Reshaping an antibody against the phosphocarrier protein HPr

The target is HPr from Bacillota, a small protein that relays phosphate during bacterial sugar uptake.

Target sequence: MHTVRLESRYGAADGLTPPIAAKIAECASKYKAHLSIVAGGRMTQIESLISVLSMDLRRGLPLTIVAEGPDAEAAAEDMRKLIEG

The starting design is an antibody Fv, a pair of heavy-chain and light-chain variable domains: VH: DVQLQESGPSLVKPSQTLSLTCSVTGDSVSLGNWSWIRKFPGNRLEYMGFVTNKGNTGYNPSLKSRISITRDTSKNQYYLDLNSVTTEDTATYYCANGALVYWGQGTLVTVSA VL: DIVLTQSPATLSVTPGNSVSLSCRASQSVGFSLHWYQQKSHESPRLLIKYIKFLMSGIPSRFSGSGSGTDFTLSINSVETEDFGMYFCQQSLQLPFTFGGGTKLEIK

Folding the sequences together gives this model.
Amino acid sequence: MHTVRLESRYGAADGLTPPIAAKIAECASKYKAHLSIVAGGRMTQIESLISVLSMDLRRGLPLTIVAEGPDAEAAAEDMRKLIEG
Amino acid sequence: DVQLQESGPSLVKPSQTLSLTCSVTGDSVSLGNWSWIRKFPGNRLEYMGFVTNKGNTGYNPSLKSRISITRDTSKNQYYLDLNSVTTEDTATYYCANGALVYWGQGTLVTVSA
Amino acid sequence: DIVLTQSPATLSVTPGNSVSLSCRASQSVGFSLHWYQQKSHESPRLLIKYIKFLMSGIPSRFSGSGSGTDFTLSINSVETEDFGMYFCQQSLQLPFTFGGGTKLEIK
């Protein structure tokens, strides 16, 4: 099992909105890897739109993207692009 | 081993408030996201709403100001209150986690005079 | 709200034969389409998440396909334990919505 960690920052000016949360959840669904976001010392597994909405993401917030699985590198990079805006 | 169990009355009169409890074991209510769903006679499922690990809520617009979802993290429970019920609210009510993977067994609530 | 229309409403099948169940969305749901099974007196059981990914413990005779607005749940060589209700569900936008269901019954 392959694990990738990418450091990033949340880029959207208006913080986390339902449309952006839906894109994050959908992005994770395209990969076999399991994705999580670590922010503010809390790890959130990206399981659904609701799990994404539970995060307190705001512009400039540092975070780590964690991906585990056979396509973890592609998953993490795709997620980082989305997160950074 | 996440388990959810609904409890509450099986009969509620029209105009009253339907109040249900979901008891969670094997996970912490304070760390998870939690949902209520109902199934009407005739097999129609309706997503009712959720509460997040931070206590924020989102509700189905069809239920608008009638619905309230709350939690008590010290009891590891979360709750559904549905105000001003009518016979059209007769359904089997399920609690579930936010991803809709773990579901309670369901409790039938009949709204009748 | 995104409307999910399932067809047929009832599907009668002899065990051993294969079937396909249809779910159509009123607008694109991207990849955010899931399938549930519900047997009599049981809770819904998530079979397939995100179009095609089988949940742990689900037999490989179940598969999902489709994109955008048209989705299919296929059961290869139906077994007697497969009879019951099947629902699709979208998680792209709130409120989440379910299809009206397909009843799979013995012919």

All structures and binding outcomes here are computed, and none has been confirmed by measurement. The starting design has no reliably modelled position on HPr, so its contacts cannot be assigned. Each variant is built on the incumbent, the best design so far, and compared with it. Residues are numbered sequentially along each chain, not by an antibody numbering scheme.

1. The first variant changes heavy-chain lysine 54 to aspartate, in CDR-H2, and heavy-chain glycine 98 to arginine, in CDR-H3. Neither original residue has a known partner. With these changes in place, the binder is predicted to bind worse. Its placement stays uncertain, so no contact explains the loss, and the starting design remains the incumbent.

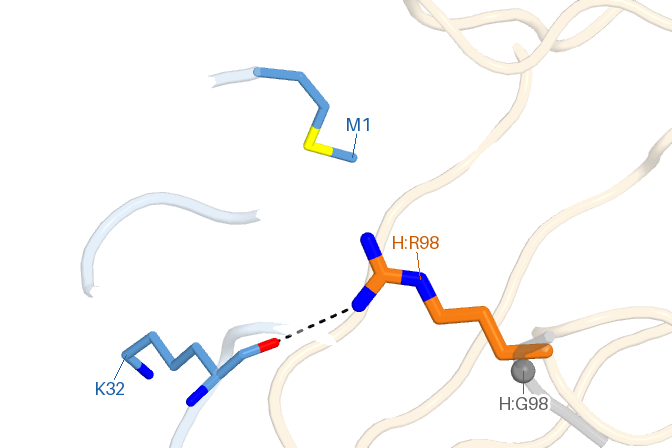
Heavy-chain glycine 98 to arginine with target Met1 and Lys32, the old binder overlaid on the new pose; close-ups show old side chains gray, new ones orange and target residues blue. These views use one predicted model apiece and draw its polar contacts as dashes; the discussion ignores those that don't recur across predictions.

2. Heavy-chain asparagine 53 to glutamate and lysine 54 to aspartate make CDR-H2 more acidic, while light-chain phenylalanine 31 to tryptophan enlarges a CDR-L1 ring. None has established contacts. According to the prediction, the trio makes the binder worse at holding HPr. Again no dependable pose emerges. Both variants containing heavy-chain Asp54 fall behind, but neither tests it alone.

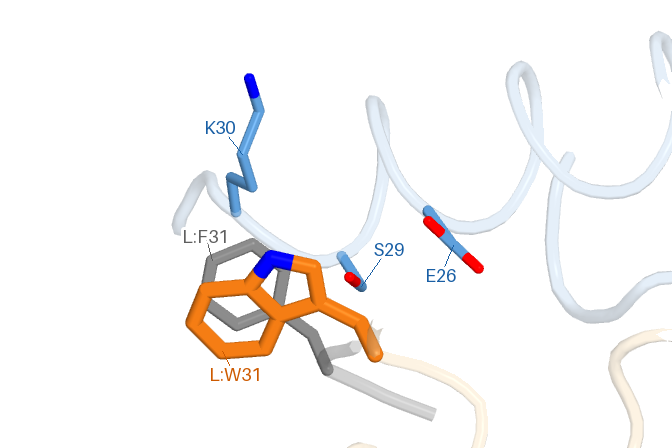
Light-chain phenylalanine 31 to tryptophan, with target Glu26, Ser29 and Lys30.

3. The binder is altered by one change in CDR-H1, heavy-chain asparagine 33 to threonine, where contacts are likewise undefined. Its predicted grip loosens. Threonine is also small and polar, though it branches closer to the backbone. Without a trustworthy pose the cause is unclear, and asparagine stays.

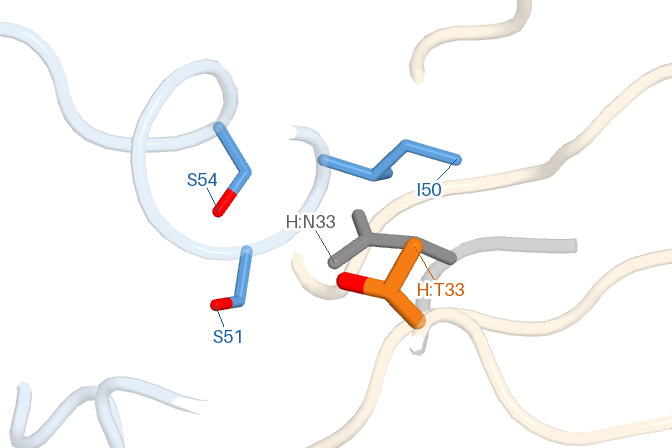
Heavy-chain asparagine 33 to threonine, with target Ile50, Ser51 and Ser54.

4. Heavy-chain glycine 98 to methionine and alanine 99 to tyrosine add bulk to CDR-H3, alongside light-chain leucine 92 to isoleucine in CDR-L3. The old residues have no assignable partners. Together the changes push predicted binding downward. The added hydrophobic surface yields no settled pose, and the variant is set aside.

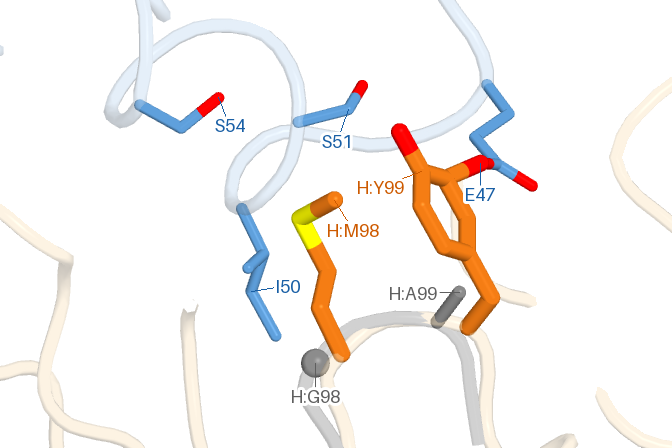
Heavy-chain alanine 99 to tyrosine and glycine 98 to methionine, with target Glu47, Ile50, Ser51 and Ser54.

5. Next comes light-chain leucine 92 to tyrosine alone, again replacing a residue with no defined contacts. This variant is a keeper, predicted to bind better, and becomes the incumbent. The binder now has a credible pose, with Tyr92 grazing target Pro18, Pro19, Ala22 and Leu49. A flat aromatic ring probably suits this nonpolar patch, since rings lie well against prolines and can cover a small alanine.

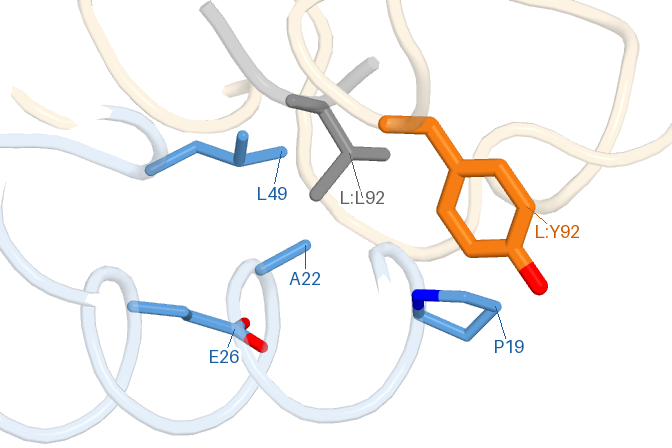
Light-chain leucine 92 to tyrosine, with target Pro19, Ala22, Glu26 and Leu49.

6. Light-chain serine 32 to glycine removes a CDR-L1 side chain that lightly brushes target Ala22. With glycine in place, modelled binding is worse, so the serine stays. The pose becomes uncertain again. One faint contact hardly explains that, but losing a hydroxyl and making the backbone more flexible may unsettle the loop.

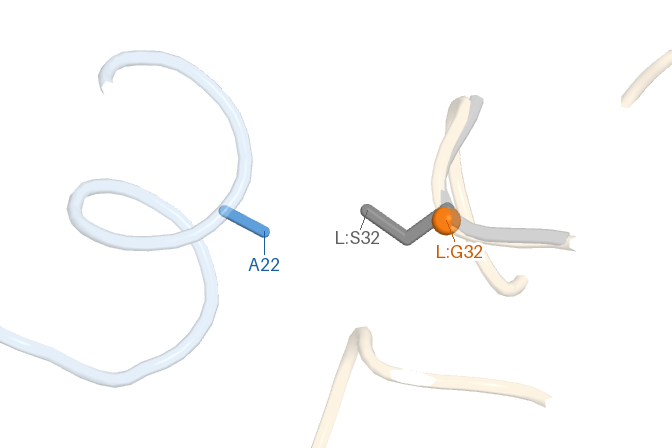
Light-chain serine 32 to glycine, overlaid on the earlier pose, with target Ala22.

7. This variant combines heavy-chain lysine 54 to arginine with light-chain glycine 30 to serine and phenylalanine 31 to lysine. Heavy-chain Lys54 rests against target Arg42 and hydrogen-bonds to the backbone of target Ser54. Light-chain Gly30 has no lasting contact, and Phe31 lies against target Glu26. The prediction makes the binder far better at holding HPr, and all three changes carry forward. Heavy-chain Arg54 keeps the lysine's contacts, although its charge sits close to that of Arg42. Light-chain Ser30 hydrogen-bonds to target Lys23 and Glu26, Lys31 packs against Glu26 and adds a backbone hydrogen bond to it, and Tyr92 settles onto Ala22. The new polar network is the likeliest source of the gain, though no change is isolated.

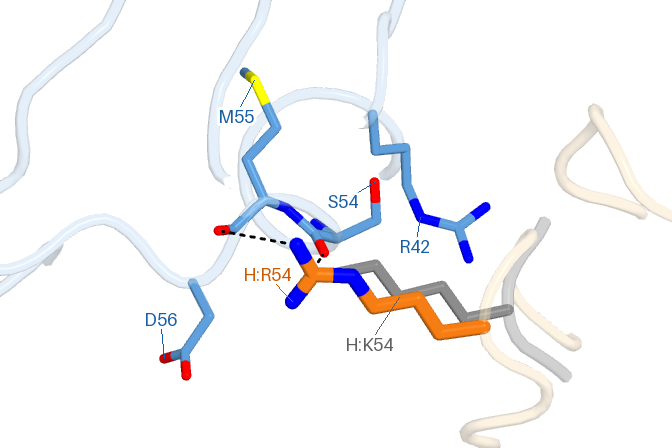
Heavy-chain lysine 54 to arginine, with target Arg42, Ser54, Met55 and Asp56.

8. Light-chain serine 30 to lysine replaces the hydroxyl that bonds to target Lys23 and Glu26 with a long, positive side chain. The computed grip loosens sharply, and the change is discarded. Lys30 finds no stable partner, and light-chain Lys31 and Ser32 each lose a hydrogen bond to Glu26. Lysine might seem a match for that glutamate, but it is probably too long here and may be repelled by Lys23.

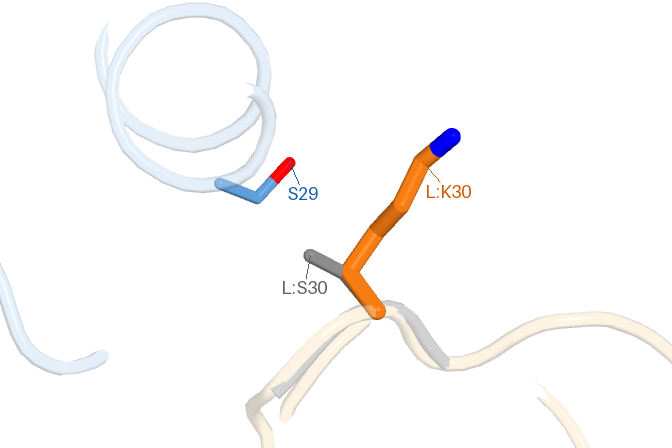
Light-chain serine 30 to lysine, with target Ser29.

9. Heavy-chain alanine 99 to leucine is paired with light-chain serine 91 to glycine, in CDR-L3. The alanine skims target Glu47 and Ser48, and the serine skims Leu49. The pair pushes predicted binding far downward and is dropped. The binder no longer has a reliable pose. Leucine may crowd the target's loop, or glycine may slacken CDR-L3; this variant cannot separate the two.

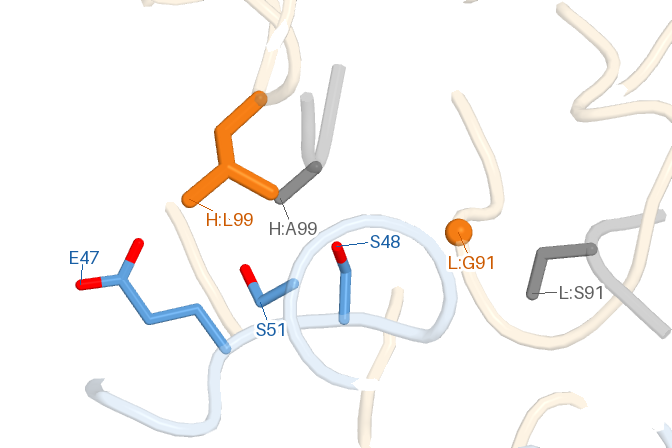
Heavy-chain alanine 99 to leucine and light-chain serine 91 to glycine, with target Glu47, Ser48 and Ser51.

10. Light-chain phenylalanine 53 to isoleucine, in CDR-L2, comes with light-chain glutamine 93 to serine, in CDR-L3. The phenylalanine only grazes target Ser29 and Lys30, and the glutamine grazes Leu49. Predicted to bind better, this variant takes over as the incumbent. Ile53 packs against Ser29, while Ser93 makes no persistent contact. A compact, branched side chain may fit the helix surface better than the ring does, although shortening residue 93 could also contribute.

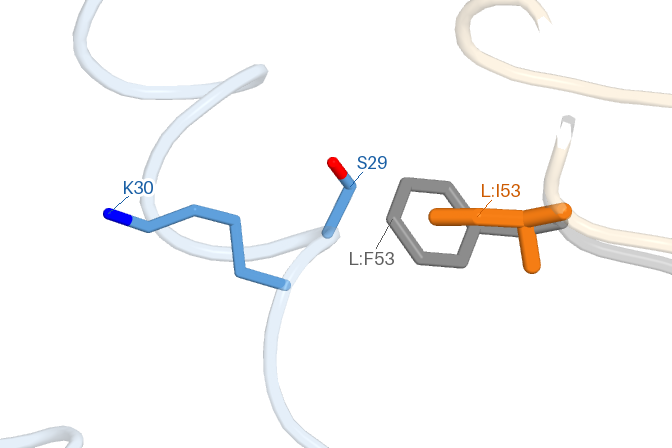
Light-chain phenylalanine 53 to isoleucine, with target Ser29 and Lys30.

11. Heavy-chain glycine 98 to asparagine joins light-chain serine 30 to alanine and tyrosine 92 to arginine. The glycine brushes target Ser48 and Ile50, the serine bonds to Lys23 and Glu26, and the tyrosine covers Pro19 and Ala22. With these changes, the binder is expected to bind far worse, so the incumbent stands. Heavy-chain Asn98 does hydrogen-bond to Ser48 and pack against Ile50. Light-chain Arg92 forms a salt bridge with Glu26 but approaches the like-charged Lys23, and Ala30 merely grazes Glu26. The new bonds apparently cannot repay the loss of the hydroxyl and the ring.

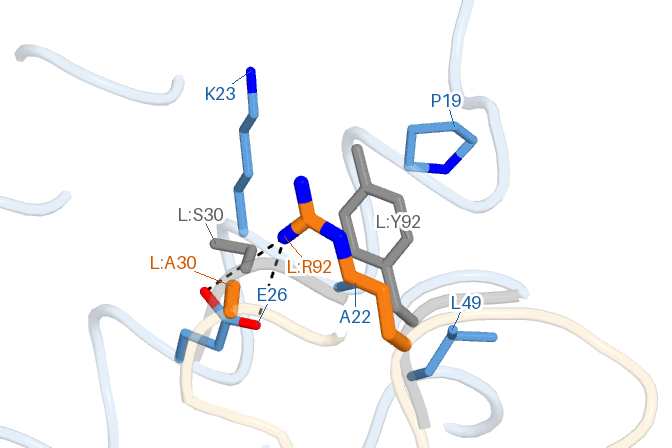
Light-chain tyrosine 92 to arginine and serine 30 to alanine, with target Pro19, Ala22, Lys23 and Glu26.

12. Heavy-chain arginine 54 to glutamate reverses the charge of a residue that lies against target Arg42 and bonds to the Ser54 backbone. It comes with light-chain valine 29 to isoleucine and tyrosine 92 to glycine; the valine skims Glu26, and the tyrosine rests on Pro19 and Ala22. According to the prediction, the binder holds HPr less well, and nothing carries forward. Heavy-chain Glu54 gains a salt bridge with Arg42 but lacks the backbone bond, and light-chain Leu94 gains packing on Pro18. However, light-chain Ile29 has no steady contact, Gly92 only brushes Ala22, and Ser30 loses Lys23. These losses may mask any benefit from the charge reversal.

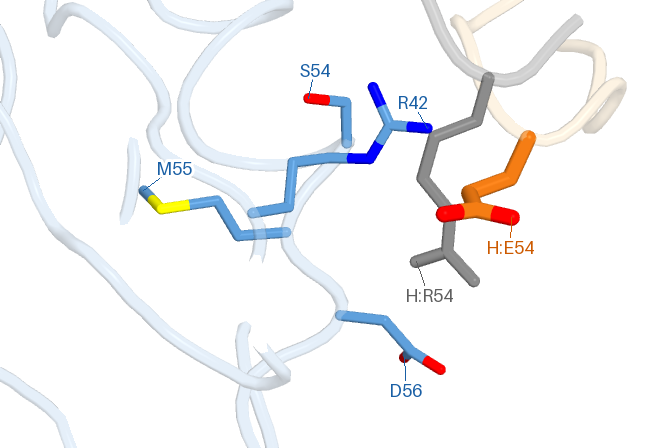
Heavy-chain arginine 54 to glutamate, with target Arg42, Ser54, Met55 and Asp56.

13. Light-chain phenylalanine 96 to leucine shrinks a CDR-L3 residue that packs against target Leu49 and Ile50. The modelled grip tightens, making this variant the incumbent. Leu96 itself only just reaches Leu49, but light-chain Leu94 now packs against target Pro18. Removing bulk may let the loop settle differently, so that one residue's lost contact becomes its neighbor's gain.

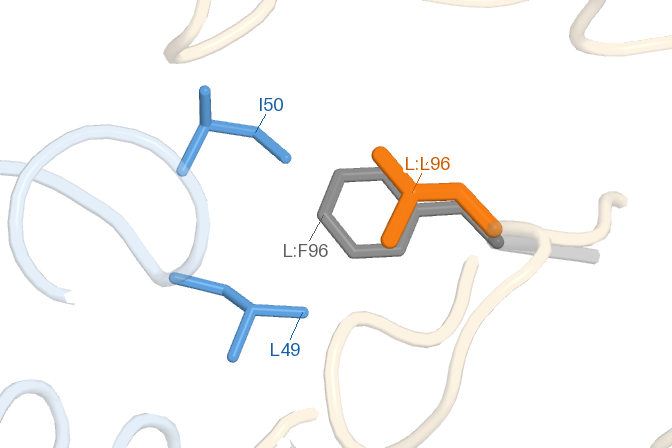
Light-chain phenylalanine 96 to leucine, with target Leu49 and Ile50.

14. Light-chain serine 32 to proline is combined with light-chain serine 91 to methionine. Ser32 bonds to target Glu26 through both backbone and side chain, while Ser91 brushes Ala22 and Leu49. The changes send predicted binding steeply downward and are not kept. Pro32 loses steady contact, and Met91 only skims Ser48 and Leu49. Elsewhere in the light chain, Ser30 loses its bond to Lys23, Lys31 its backbone bond to Glu26, and Tyr50 its packing on Ala25. Proline is the natural suspect, having neither a hydroxyl nor a backbone NH to donate, though methionine may share the blame.

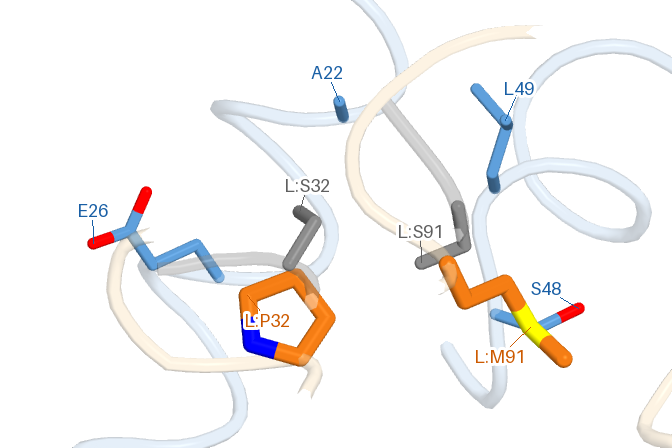
Light-chain serine 32 to proline and serine 91 to methionine, with target Ala22, Glu26, Ser48 and Leu49.

15. Light-chain tyrosine 50 to arginine replaces a CDR-L2 ring that lies across target Ala25, Glu26 and Ser29. This variant is dropped, with far worse predicted binding. Arg50 keeps only the Ser29 contact, and light-chain Lys31 and Ser32 lose their hydrogen bonds to Glu26. The ring probably both covers the helix and helps hold Glu26 against CDR-L1, which a flexible positive side chain fails to do.

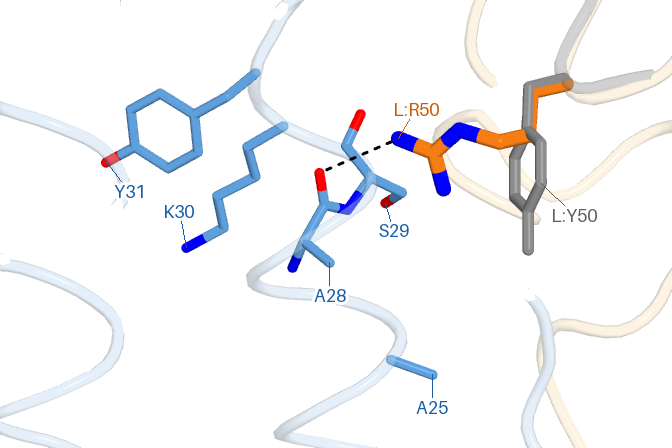
Light-chain tyrosine 50 to arginine, with target Ala25, Ala28, Ser29 and Lys30.

16. Light-chain lysine 31 to tyrosine exchanges a residue that packs against target Glu26 and bonds to it through the backbone. With tyrosine in place, expected binding is about the same, and the incumbent stays. Tyr31 preserves both interactions, although light-chain Ser30 loses its bond to Lys23. This suggests that the backbone at position 31 matters more than the positive charge.

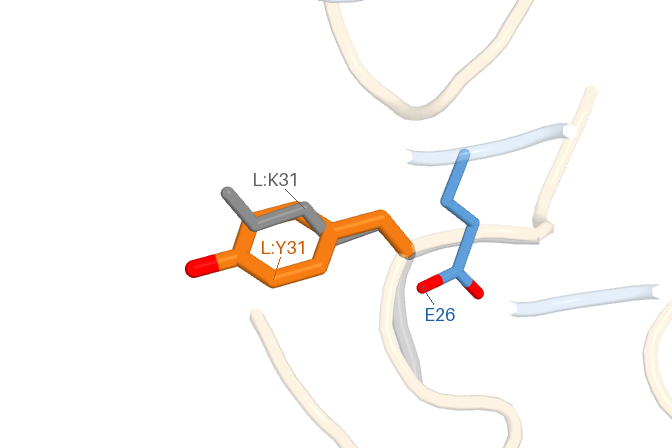
Light-chain lysine 31 to tyrosine, with target Glu26.

17. Light-chain lysine 31 to phenylalanine and tyrosine 92 to leucine restore two starting residues, replacing the lysine at target Glu26 and the ring on Pro19 and Ala22. The prediction makes the binder far worse at holding HPr, so both are rejected. Phe31 keeps the Glu26 interactions and also packs against target Lys30, but Leu92 only grazes Ala22 and Glu26. Light-chain Ser30 loses Lys23, and Tyr50 loses Ala25. Since position 31 tolerates tyrosine, losing the ring at 92 is the likelier cause.

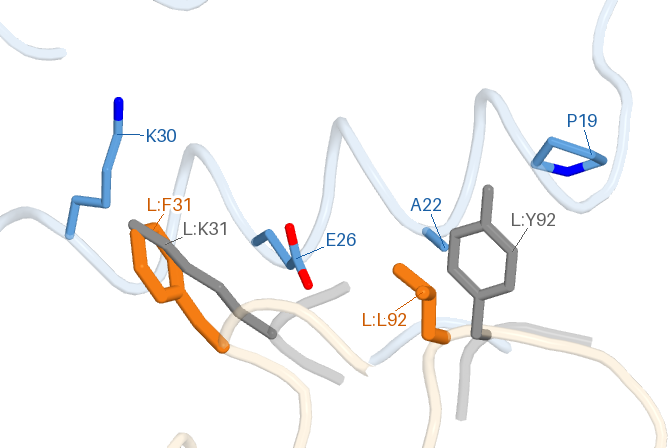
Light-chain tyrosine 92 to leucine and lysine 31 to phenylalanine, with target Pro19, Ala22, Glu26 and Lys30.

The best design overall is variant 13, which has a confidently modelled interface and far better predicted binding than the start. It carries heavy-chain Arg54 and light-chain Ser30, Lys31, Ile53, Tyr92, Ser93 and Leu96.

Final sequence: VH: DVQLQESGPSLVKPSQTLSLTCSVTGDSVSLGNWSWIRKFPGNRLEYMGFVTNRGNTGYNPSLKSRISITRDTSKNQYYLDLNSVTTEDTATYYCANGALVYWGQGTLVTVSA VL: DIVLTQSPATLSVTPGNSVSLSCRASQSVSKSLHWYQQKSHESPRLLIKYIKILMSGIPSRFSGSGSGTDFTLSINSVETEDFGMYFCQQSYSLPLTFGGGTKLEIK

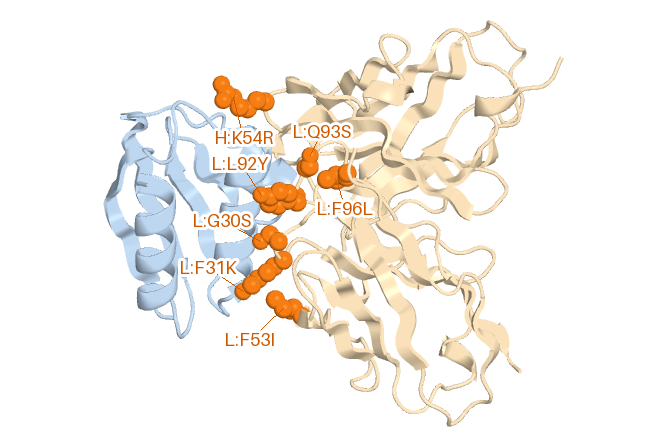
The final complex, with the target pale blue, the binder pale orange and side chains that differ from the start as orange spheres.

The predictions favor a binder that surrounds target Glu26 with hydrogen bonds and covers the nonpolar surfaces beside it. In the light chain, that means small hydroxyl side chains at 30 and 32, with Ser30 also reaching Lys23, and backbone donors at 31 and 32. Position 31 accepts lysine or tyrosine. Tyrosines are favored at 50, across target Ala25, Glu26 and Ser29, and at 92, over Pro19 and Ala22. Medium-sized aliphatic residues complete this face: Ile53 on Ser29, and Leu94 on Pro18, Leu49 and Leu53, apparently helped by leucine rather than phenylalanine at 96. The heavy chain contributes Asn33 and Phe50 against target Ile50, and Thr52 against Ser54.

The predictions disfavor long positive side chains at light-chain 30 or 50, glycine at 32, and threonine at heavy-chain 33. On weaker evidence from combined changes, they also argue against proline at light-chain 32, giving up the ring at 92, and enlarging heavy-chain 98 or 99. Here they favor preserving the hydrogen bonds and ring packing around Glu26 over trading them for a new salt bridge.